# Editing a nanobody against a receiver domain

How can a binder cover a helical surface where acidic groups, which are costly to take out of water, lie beside oily side chains? That is the problem posed by this site on the cyclic-phosphate processing Receiver domain-containing protein. Every structure and binding outcome here comes from computation, not measurement.

Target: MKKLIVWLDDLRDPSNYGLPDAVWLKNSSEFMDFINDKGKLYRRVSEWHMDNDLGEVFEGYDCLSMLEEKFVFGKPPVVDNVKIFVHTSNPSAARKFMLAADSFKKFGIEIKQNIY

Starting nanobody: EVKLVESGGGLVQPGGSLRLSCAASGFTFSIYLMGWYRQTPGKQRDLVADISSTGDTKYGDSVKGRFTISRDNTKNTVYLQMNSLKPEDTAVYYCAAHRLISLPVDYWGQGTQVTVSS

Predicted complex (target, then binder):
């Protein structure tokens, strides 16, 4: 089964960060389309790279909230050792992401801060 | 200002039905997880039903099969259809809204009384 890497960032190209094959999602609408895919692609993602500032009213934190709903109400990952990497340098945003860590841990998902 | 306004409560005989509504304003309704909780005097608020932003549902064990939560994002309203009501369903019912399930409810309504008695 092919594992997927998701890169949610409105500006930074994942190929410049060693992830040329990552699914580059540039806004909240693209993120929502991805996690609502009828083939349940979100279950195959081994790494979620998430920035908070998306250049719009919706933030990466809103996307994280919607992802949490998919795991709580839907199906768990089909891949092992799933990680969420938080790319934000905003301390307030980073704290919000890390507060969700216990919830995601229940699904085998670790949230880590990773600032570039 | 955020407002959650419940309606549809009242007195009903055992075996009867009621439909609760919760009208929401002051926040982006379509991205919130919505829920119904109930409380009897001296006890904590118990989860009755949750509905995700995309329509996925979860129910408390005591109401599963009898109650149905639904939402209409065009009307910013969440509903609770309560069928086969029992005296033990008597409580104040609260509408609730929040973003992350692992965090406290962000907003509560004022509640509506449901009384099931012959």
């Amino acid at each position: 089964m092919k594992k997927l890497i998701v890169w949610l960032d409105d500006l930074r190209d994942p190929s410049n960060y060693g992830l040329p094959d990552a699914v580059w999602l540039k806004n909240s609408s693209e993120f929502m389309d991805f996690i609502n895919d009828k083939g349940k692609l979100y279950r195959r993602v081994s790494e979620w790279h998430m920035d908070n500032d998306l250049g719009e009213v919706f933030e990466g934190y809103d996307c994280l909230s919607m992802l949490e709903e998919k795991f709580v109400f839907g199906k768990p990952p089909v891949v092992d050792n799933v990680k969420i990497f938080v790319h934000t340098s905003n301390p307030s945003a980073a704290r919000k992401f890390m507060l969700a860590a216990d919830s995601f841990k229940k699904f085998g998902i670790e949230i880590k801060q990773n600032i570039y | 200002e955020v407002k959650l306004v419940e309606s549809g409560g009242g007195l009903v005989q055992p075996g009867g039905s009621l439909r609760l509504s919760c009208a929401a304003s002051g926040f982006t309704f379509s991205i919130y997880l919505m829920g119904w909780y109930r409380q009897t005097p001296g006890k904590q608020r118990d989860l009755v039903a949750d509905i995700s932003s995309t329509g996925d549902t979860k129910y408390g064990d005591s109401v599963k099969g009898r109650f149905t939560i639904s939402r209409d994002n065009t009307k910013n309203t969440v509903y609770l259809q309560m069928n086969s009501l029992k005296p033990e369903d008597t409580a104040v019912y609260y509408c609730a809204a929040h973003r992350l399930i692992s965090l406290p409810v962000d907003y509560w309504g004022q509640g509506t009384q449901v009384t099931v008695s012959s």

Numbering is sequential along each chain and follows no antibody scheme. All three binding loops, CDR1 to CDR3, touch the target. Each trial edits the current lead, the best design up to that point.

## D to I at position 56

Does CDR2 benefit from D to I at position 56? Predicted binding is weaker, and the edit is dropped. The aspartate lies against target F73. Isoleucine might seem a natural partner for that ring, but the variant cannot be placed reliably, so contacts offer no explanation.

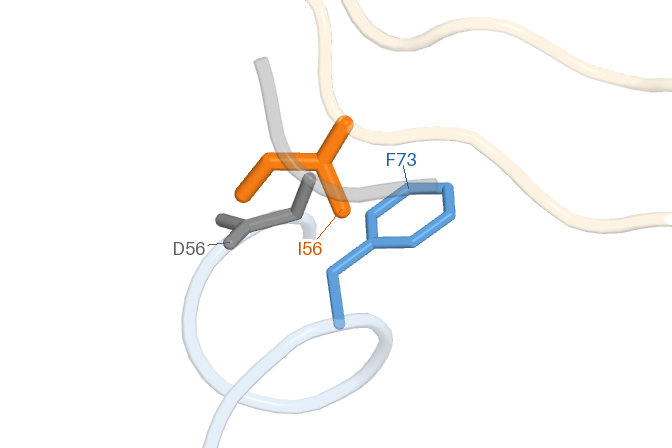
D to I at position 56 beside target F73, with the old side chain gray, the new one orange and the target's residues blue. Throughout, dashed lines are the polar contacts of just the one model drawn; some don't hold up in repeat predictions, and the text doesn't count them.

## K to A at position 58, I to L at position 101

What about K to A at position 58 with I to L at position 101? The pair ranks lower and is set aside. Both original residues touch target F73, and the CDR3 isoleucine also meets V72 and makes a backbone hydrogen bond with E68. The new binding geometry is uncertain; either edit could loosen the fit around the ring.

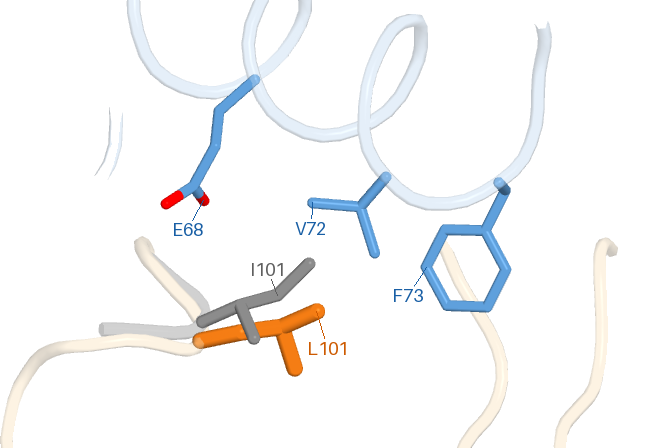
I to L at position 101, with target E68, V72 and F73.

## R to Q at position 99

What happens when R to Q at position 99 removes a charge from CDR3? Predicted binding is stronger, and the edit is kept. Arginine forms a salt bridge with target D62 and a backbone hydrogen bond with S65. Glutamine hydrogen-bonds to both and rests against Y61 and S65.

Nearby, binder L100 reaches target A100, and binder I101 and S102 add contacts with target E68, although binder D50 slips off target F73. A closer fit along CDR3 may outweigh the lost salt bridge.

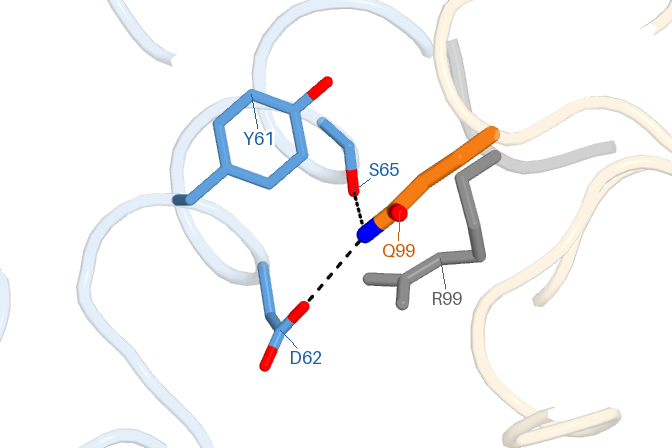
R to Q at position 99, with target Y61, D62 and S65.

## L to K at position 100, S to Q at position 102

How does CDR3 take L to K at position 100 with S to Q at position 102? Predicted affinity is far lower, so the current lead stays. Leucine lies across target Y61, S65, E68 and A100, while serine hydrogen-bonds to target E68 and touches S103. No dependable arrangement emerges for the variant. Lysine may bury a charge, or glutamine may be too long for serine's bonds.

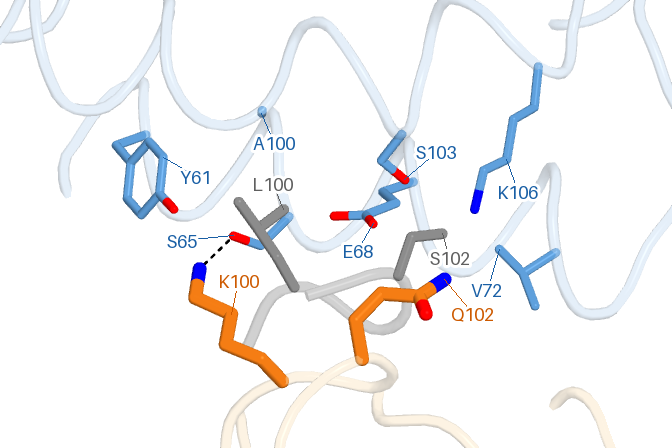
L to K at position 100 and S to Q at position 102, near target Y61, E68, A100 and S103.

## L to D at position 100, S to L at position 102

And L to D at position 100 with S to L at position 102? This variant ranks far lower and is discarded. Its contacts are uncertain, but aspartate would bring negative charge near target E68, and leucine lacks the hydroxyl that serine offers that same glutamate.

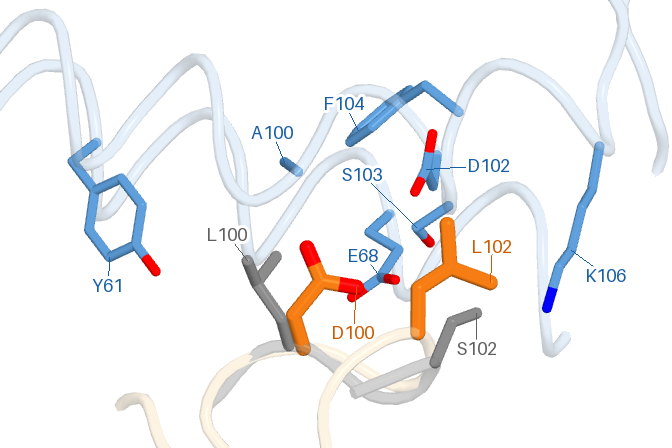
L to D at position 100 and S to L at position 102, laid onto the earlier design's pose, near target Y61, E68, A100 and S103.

## S to D at position 53, I to K at position 101

What comes of adding two charges, S to D at position 53 and I to K at position 101? By the model, the design is much less likely to bind, and neither edit stays. The CDR2 serine hydrogen-bonds to target E69, which aspartate might repel. Lysine would put a charge against the target's oily V72 and F73. With no trustworthy pose, both explanations remain guesses.

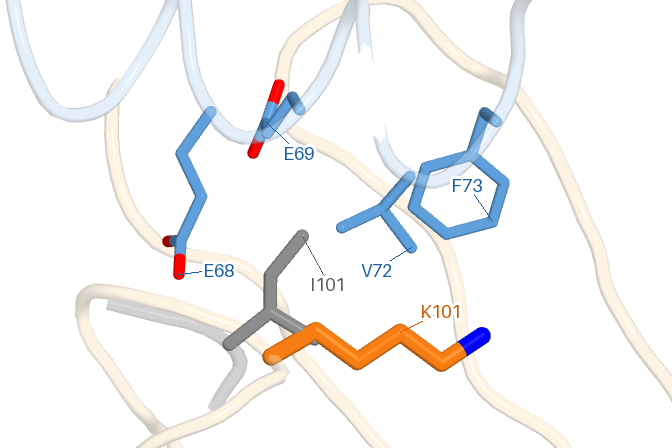
I to K at position 101, laid onto the earlier design's pose, with target E68, E69, V72 and F73.

## S to V at position 53, Q to Y at position 99

How do two uncharged edits fare, S to V at position 53 and Q to Y at position 99? Predicted binding is far weaker, and both are dropped. The model settles on no clear complex. Valine's side chain cannot hydrogen-bond to target E69, and tyrosine may be unable to copy glutamine's bonds to target D62 and S65.

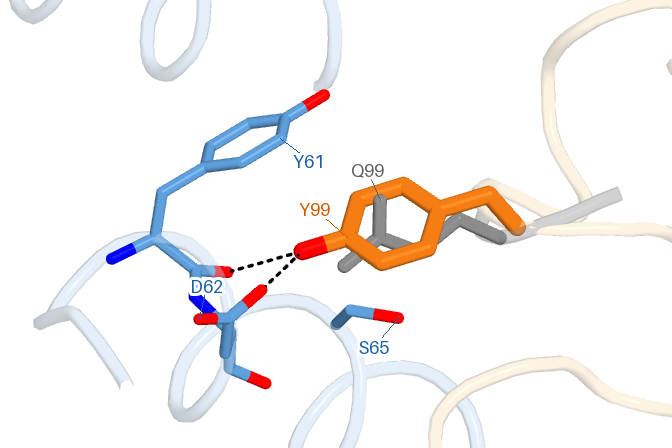
Q to Y at position 99, with target Y61, D62 and S65.

## L to E at position 33, S to F at position 52

Where does L to E at position 33 with S to F at position 52 rank? Far lower than the current lead, which stands. The CDR1 leucine touches target F73, and the CDR2 serine fits against E69 and F73. The new contacts are unresolved, but an added acid near E69 or a crowded ring could be responsible.

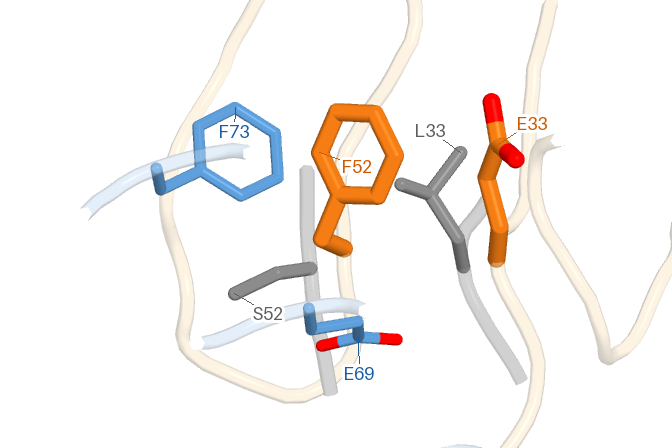
L to E at position 33 and S to F at position 52, with target E69 and F73.

## S to Y at position 52

What does S to Y at position 52 do alone? Predicted affinity is much lower, so serine remains. Its contacts with target E69 and F73 give way to an uncertain pose. Both aromatic replacements tried here accompany large losses, suggesting that space is tight.

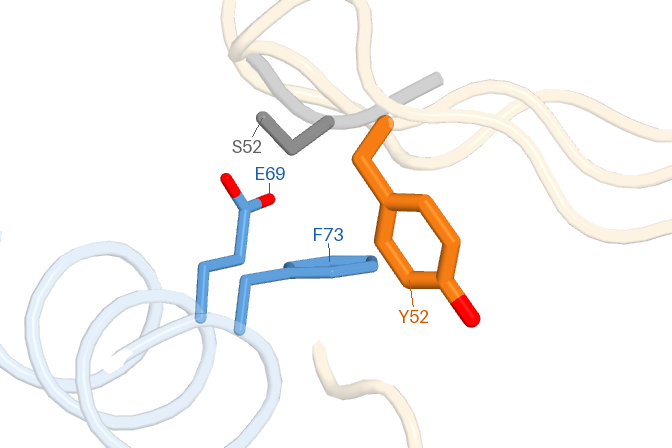
S to Y at position 52, with target E69 and F73.

## I to V at position 31, K to R at position 58

Do the conservative edits I to V at position 31 and K to R at position 58 matter? The pair ranks higher and joins the current lead. In CDR1, valine keeps isoleucine's contacts with target F58, D62 and M66. Arginine still lies against target F73, without lysine's hydrogen bond to the V72 backbone. These contacts do not explain the gain, and neither edit can be credited alone.

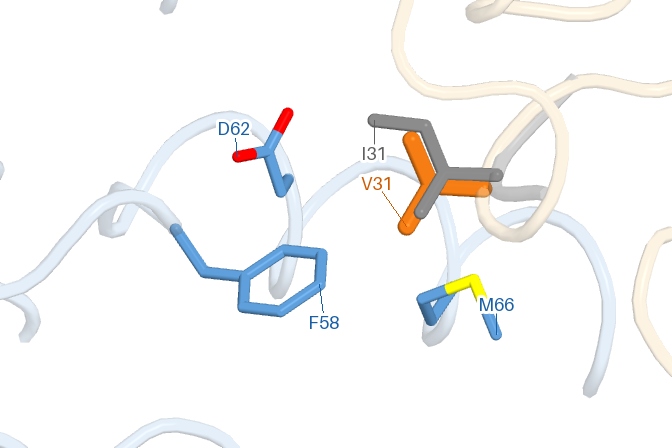
I to V at position 31, with target F58, D62 and M66.

## D to L at position 50, Q to L at position 99

What follows from D to L at position 50 with Q to L at position 99? Predicted binding is much weaker, and the pair is rejected. The aspartate only grazes target F73, whereas glutamine hydrogen-bonds to target D62 and S65. Leucine's side chain cannot make those bonds, a plausible cost, though the variant has no reliable pose and either edit may contribute.

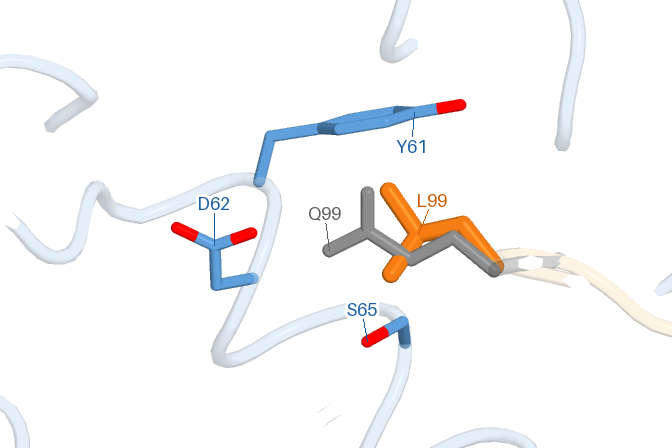
Q to L at position 99, with target Y61, D62 and S65.

## V to N at position 31

How does CDR1 respond to V to N at position 31? The design ranks far lower, so valine stays. Of valine's target partners, F58, D62 and M66, asparagine retains only F58, and binder Q99 loses its hydrogen bond to target S65. This patch seems to prefer a nonpolar side chain.

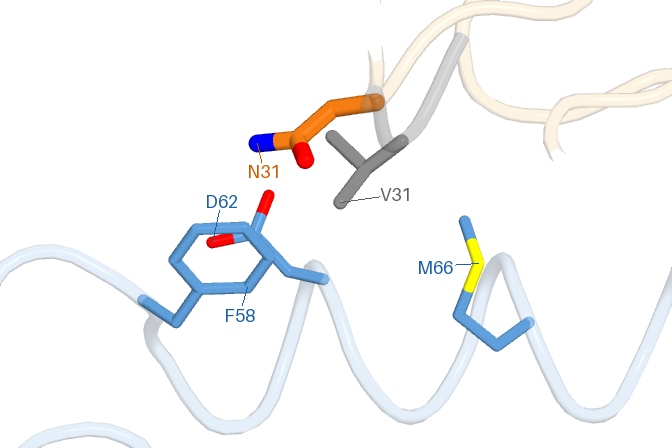
V to N at position 31, with target F58, D62 and M66.

## L to A at position 33, I to V at position 101

What if two side chains shrink, L to A at position 33 and I to V at position 101? The design is more likely to bind, by the model, and both edits carry forward. Alanine gives up target F73 and only brushes E69. Valine keeps the backbone bond to target E68 and the contacts with V72 and F73, but no longer presses against E68 and E69.

Binder D50 regains target F73 and binder L103 meets target S103, while binder T28 leaves target F58. Less bulk may let the loops resettle, although the edits' shares cannot be separated.

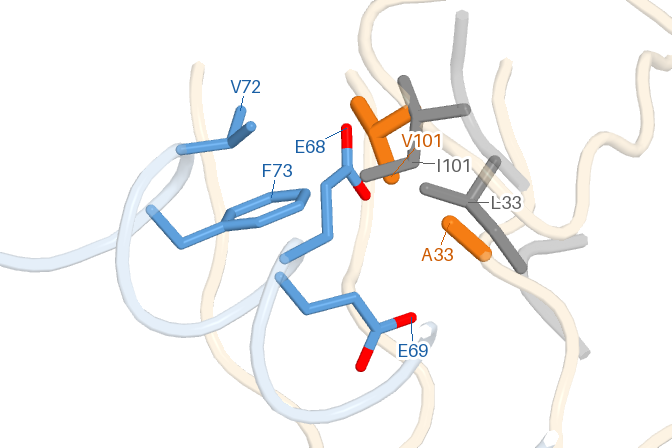
L to A at position 33 and I to V at position 101, with target E68, E69, V72 and F73.

## Y to I at position 32, T to A at position 57

What is the effect of Y to I at position 32 with T to A at position 57? Predicted affinity is lower, and neither is retained. Before and after, these positions merely skim target E69 and F73, respectively. Yet binder Q99 loses its hydrogen bond to target D62 and its packing against S65, suggesting an indirect effect on how the loops sit.

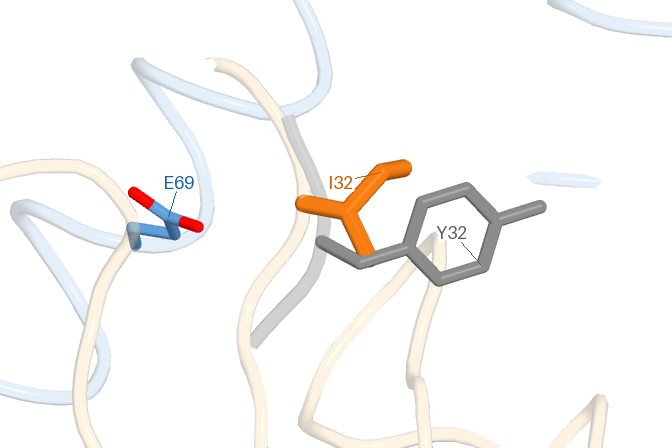
Y to I at position 32, with target E69.

## V to Y at position 101

How does a ring fare in CDR3, with V to Y at position 101? Predicted binding is far weaker, and valine is kept. Tyrosine preserves the backbone bond to target E68 and the contact with V72, but loses F73. Binder V31 also parts from target D62, and binder L103 from target S103. The ring is probably too bulky here.

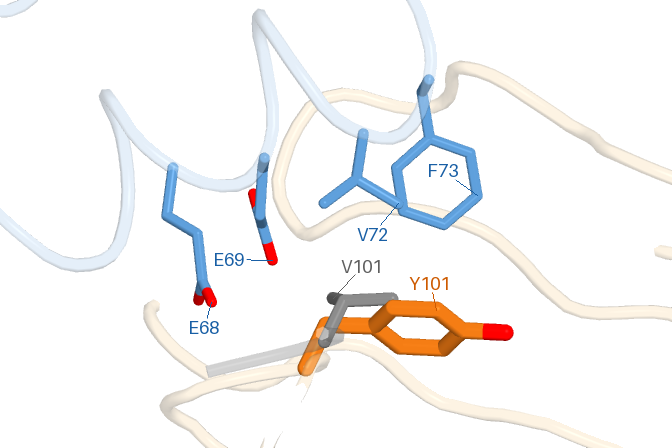
V to Y at position 101, with target E68, E69, V72 and F73.

## T to V at position 57, R to F at position 58

Does CDR2 gain from T to V at position 57 with R to F at position 58? The variant ranks far lower and is not adopted. Valine grazes target F73 as threonine does, and phenylalanine lies against it as arginine does, so the contacts leave this loss unexplained.

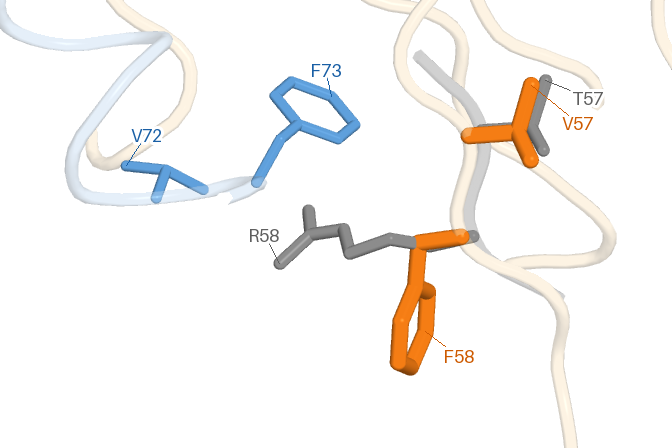
T to V at position 57 and R to F at position 58, with target V72 and F73.

## What this target wants

The best design overall combines I to V at position 31, L to A at position 33, K to R at position 58, R to Q at position 99 and I to V at position 101. It ranks far higher than the start, and its interface is predicted with moderate confidence.

Final nanobody: EVKLVESGGGLVQPGGSLRLSCAASGFTFSVYAMGWYRQTPGKQRDLVADISSTGDTRYGDSVKGRFTISRDNTKNTVYLQMNSLKPEDTAVYYCAAHQLVSLPVDYWGQGTQVTVSS

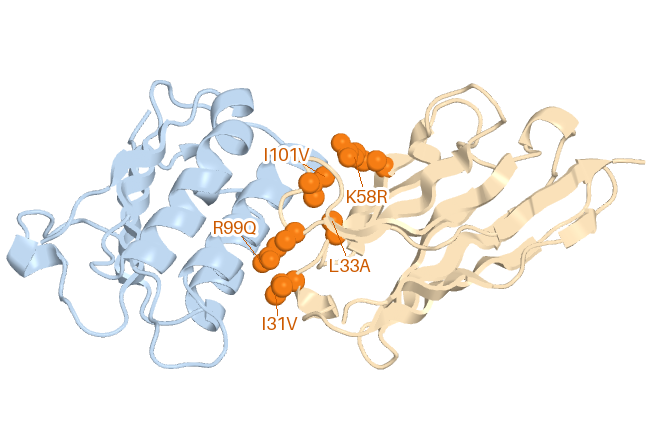
The final complex, with the target pale blue, the binder pale orange and side chains that differ from the start as orange spheres.

In CDR3, the predictions favor a neutral amide at 99 for target D62 and S65, leucine at 100 against S65, E68 and A100, a compact nonpolar side chain at 101 for V72 and F73, and serine at 102 to bond with E68. In CDR1, they favor valine at 31 against target F58, and alanine at 33, tested only together with valine at 101. In CDR2, they favor small serines at 52 and 53 beside target E69, while binder D50, D56 and R58 surround target F73.

They argue against rings at binder positions 52 and 101, asparagine at 31 and, from paired edits only, new charges at 33, 53, 100 and 101. Nor does an aromatic target residue always call for oilier neighbors: every variant that makes binder position 50, 56 or 58 nonpolar has weaker predicted binding.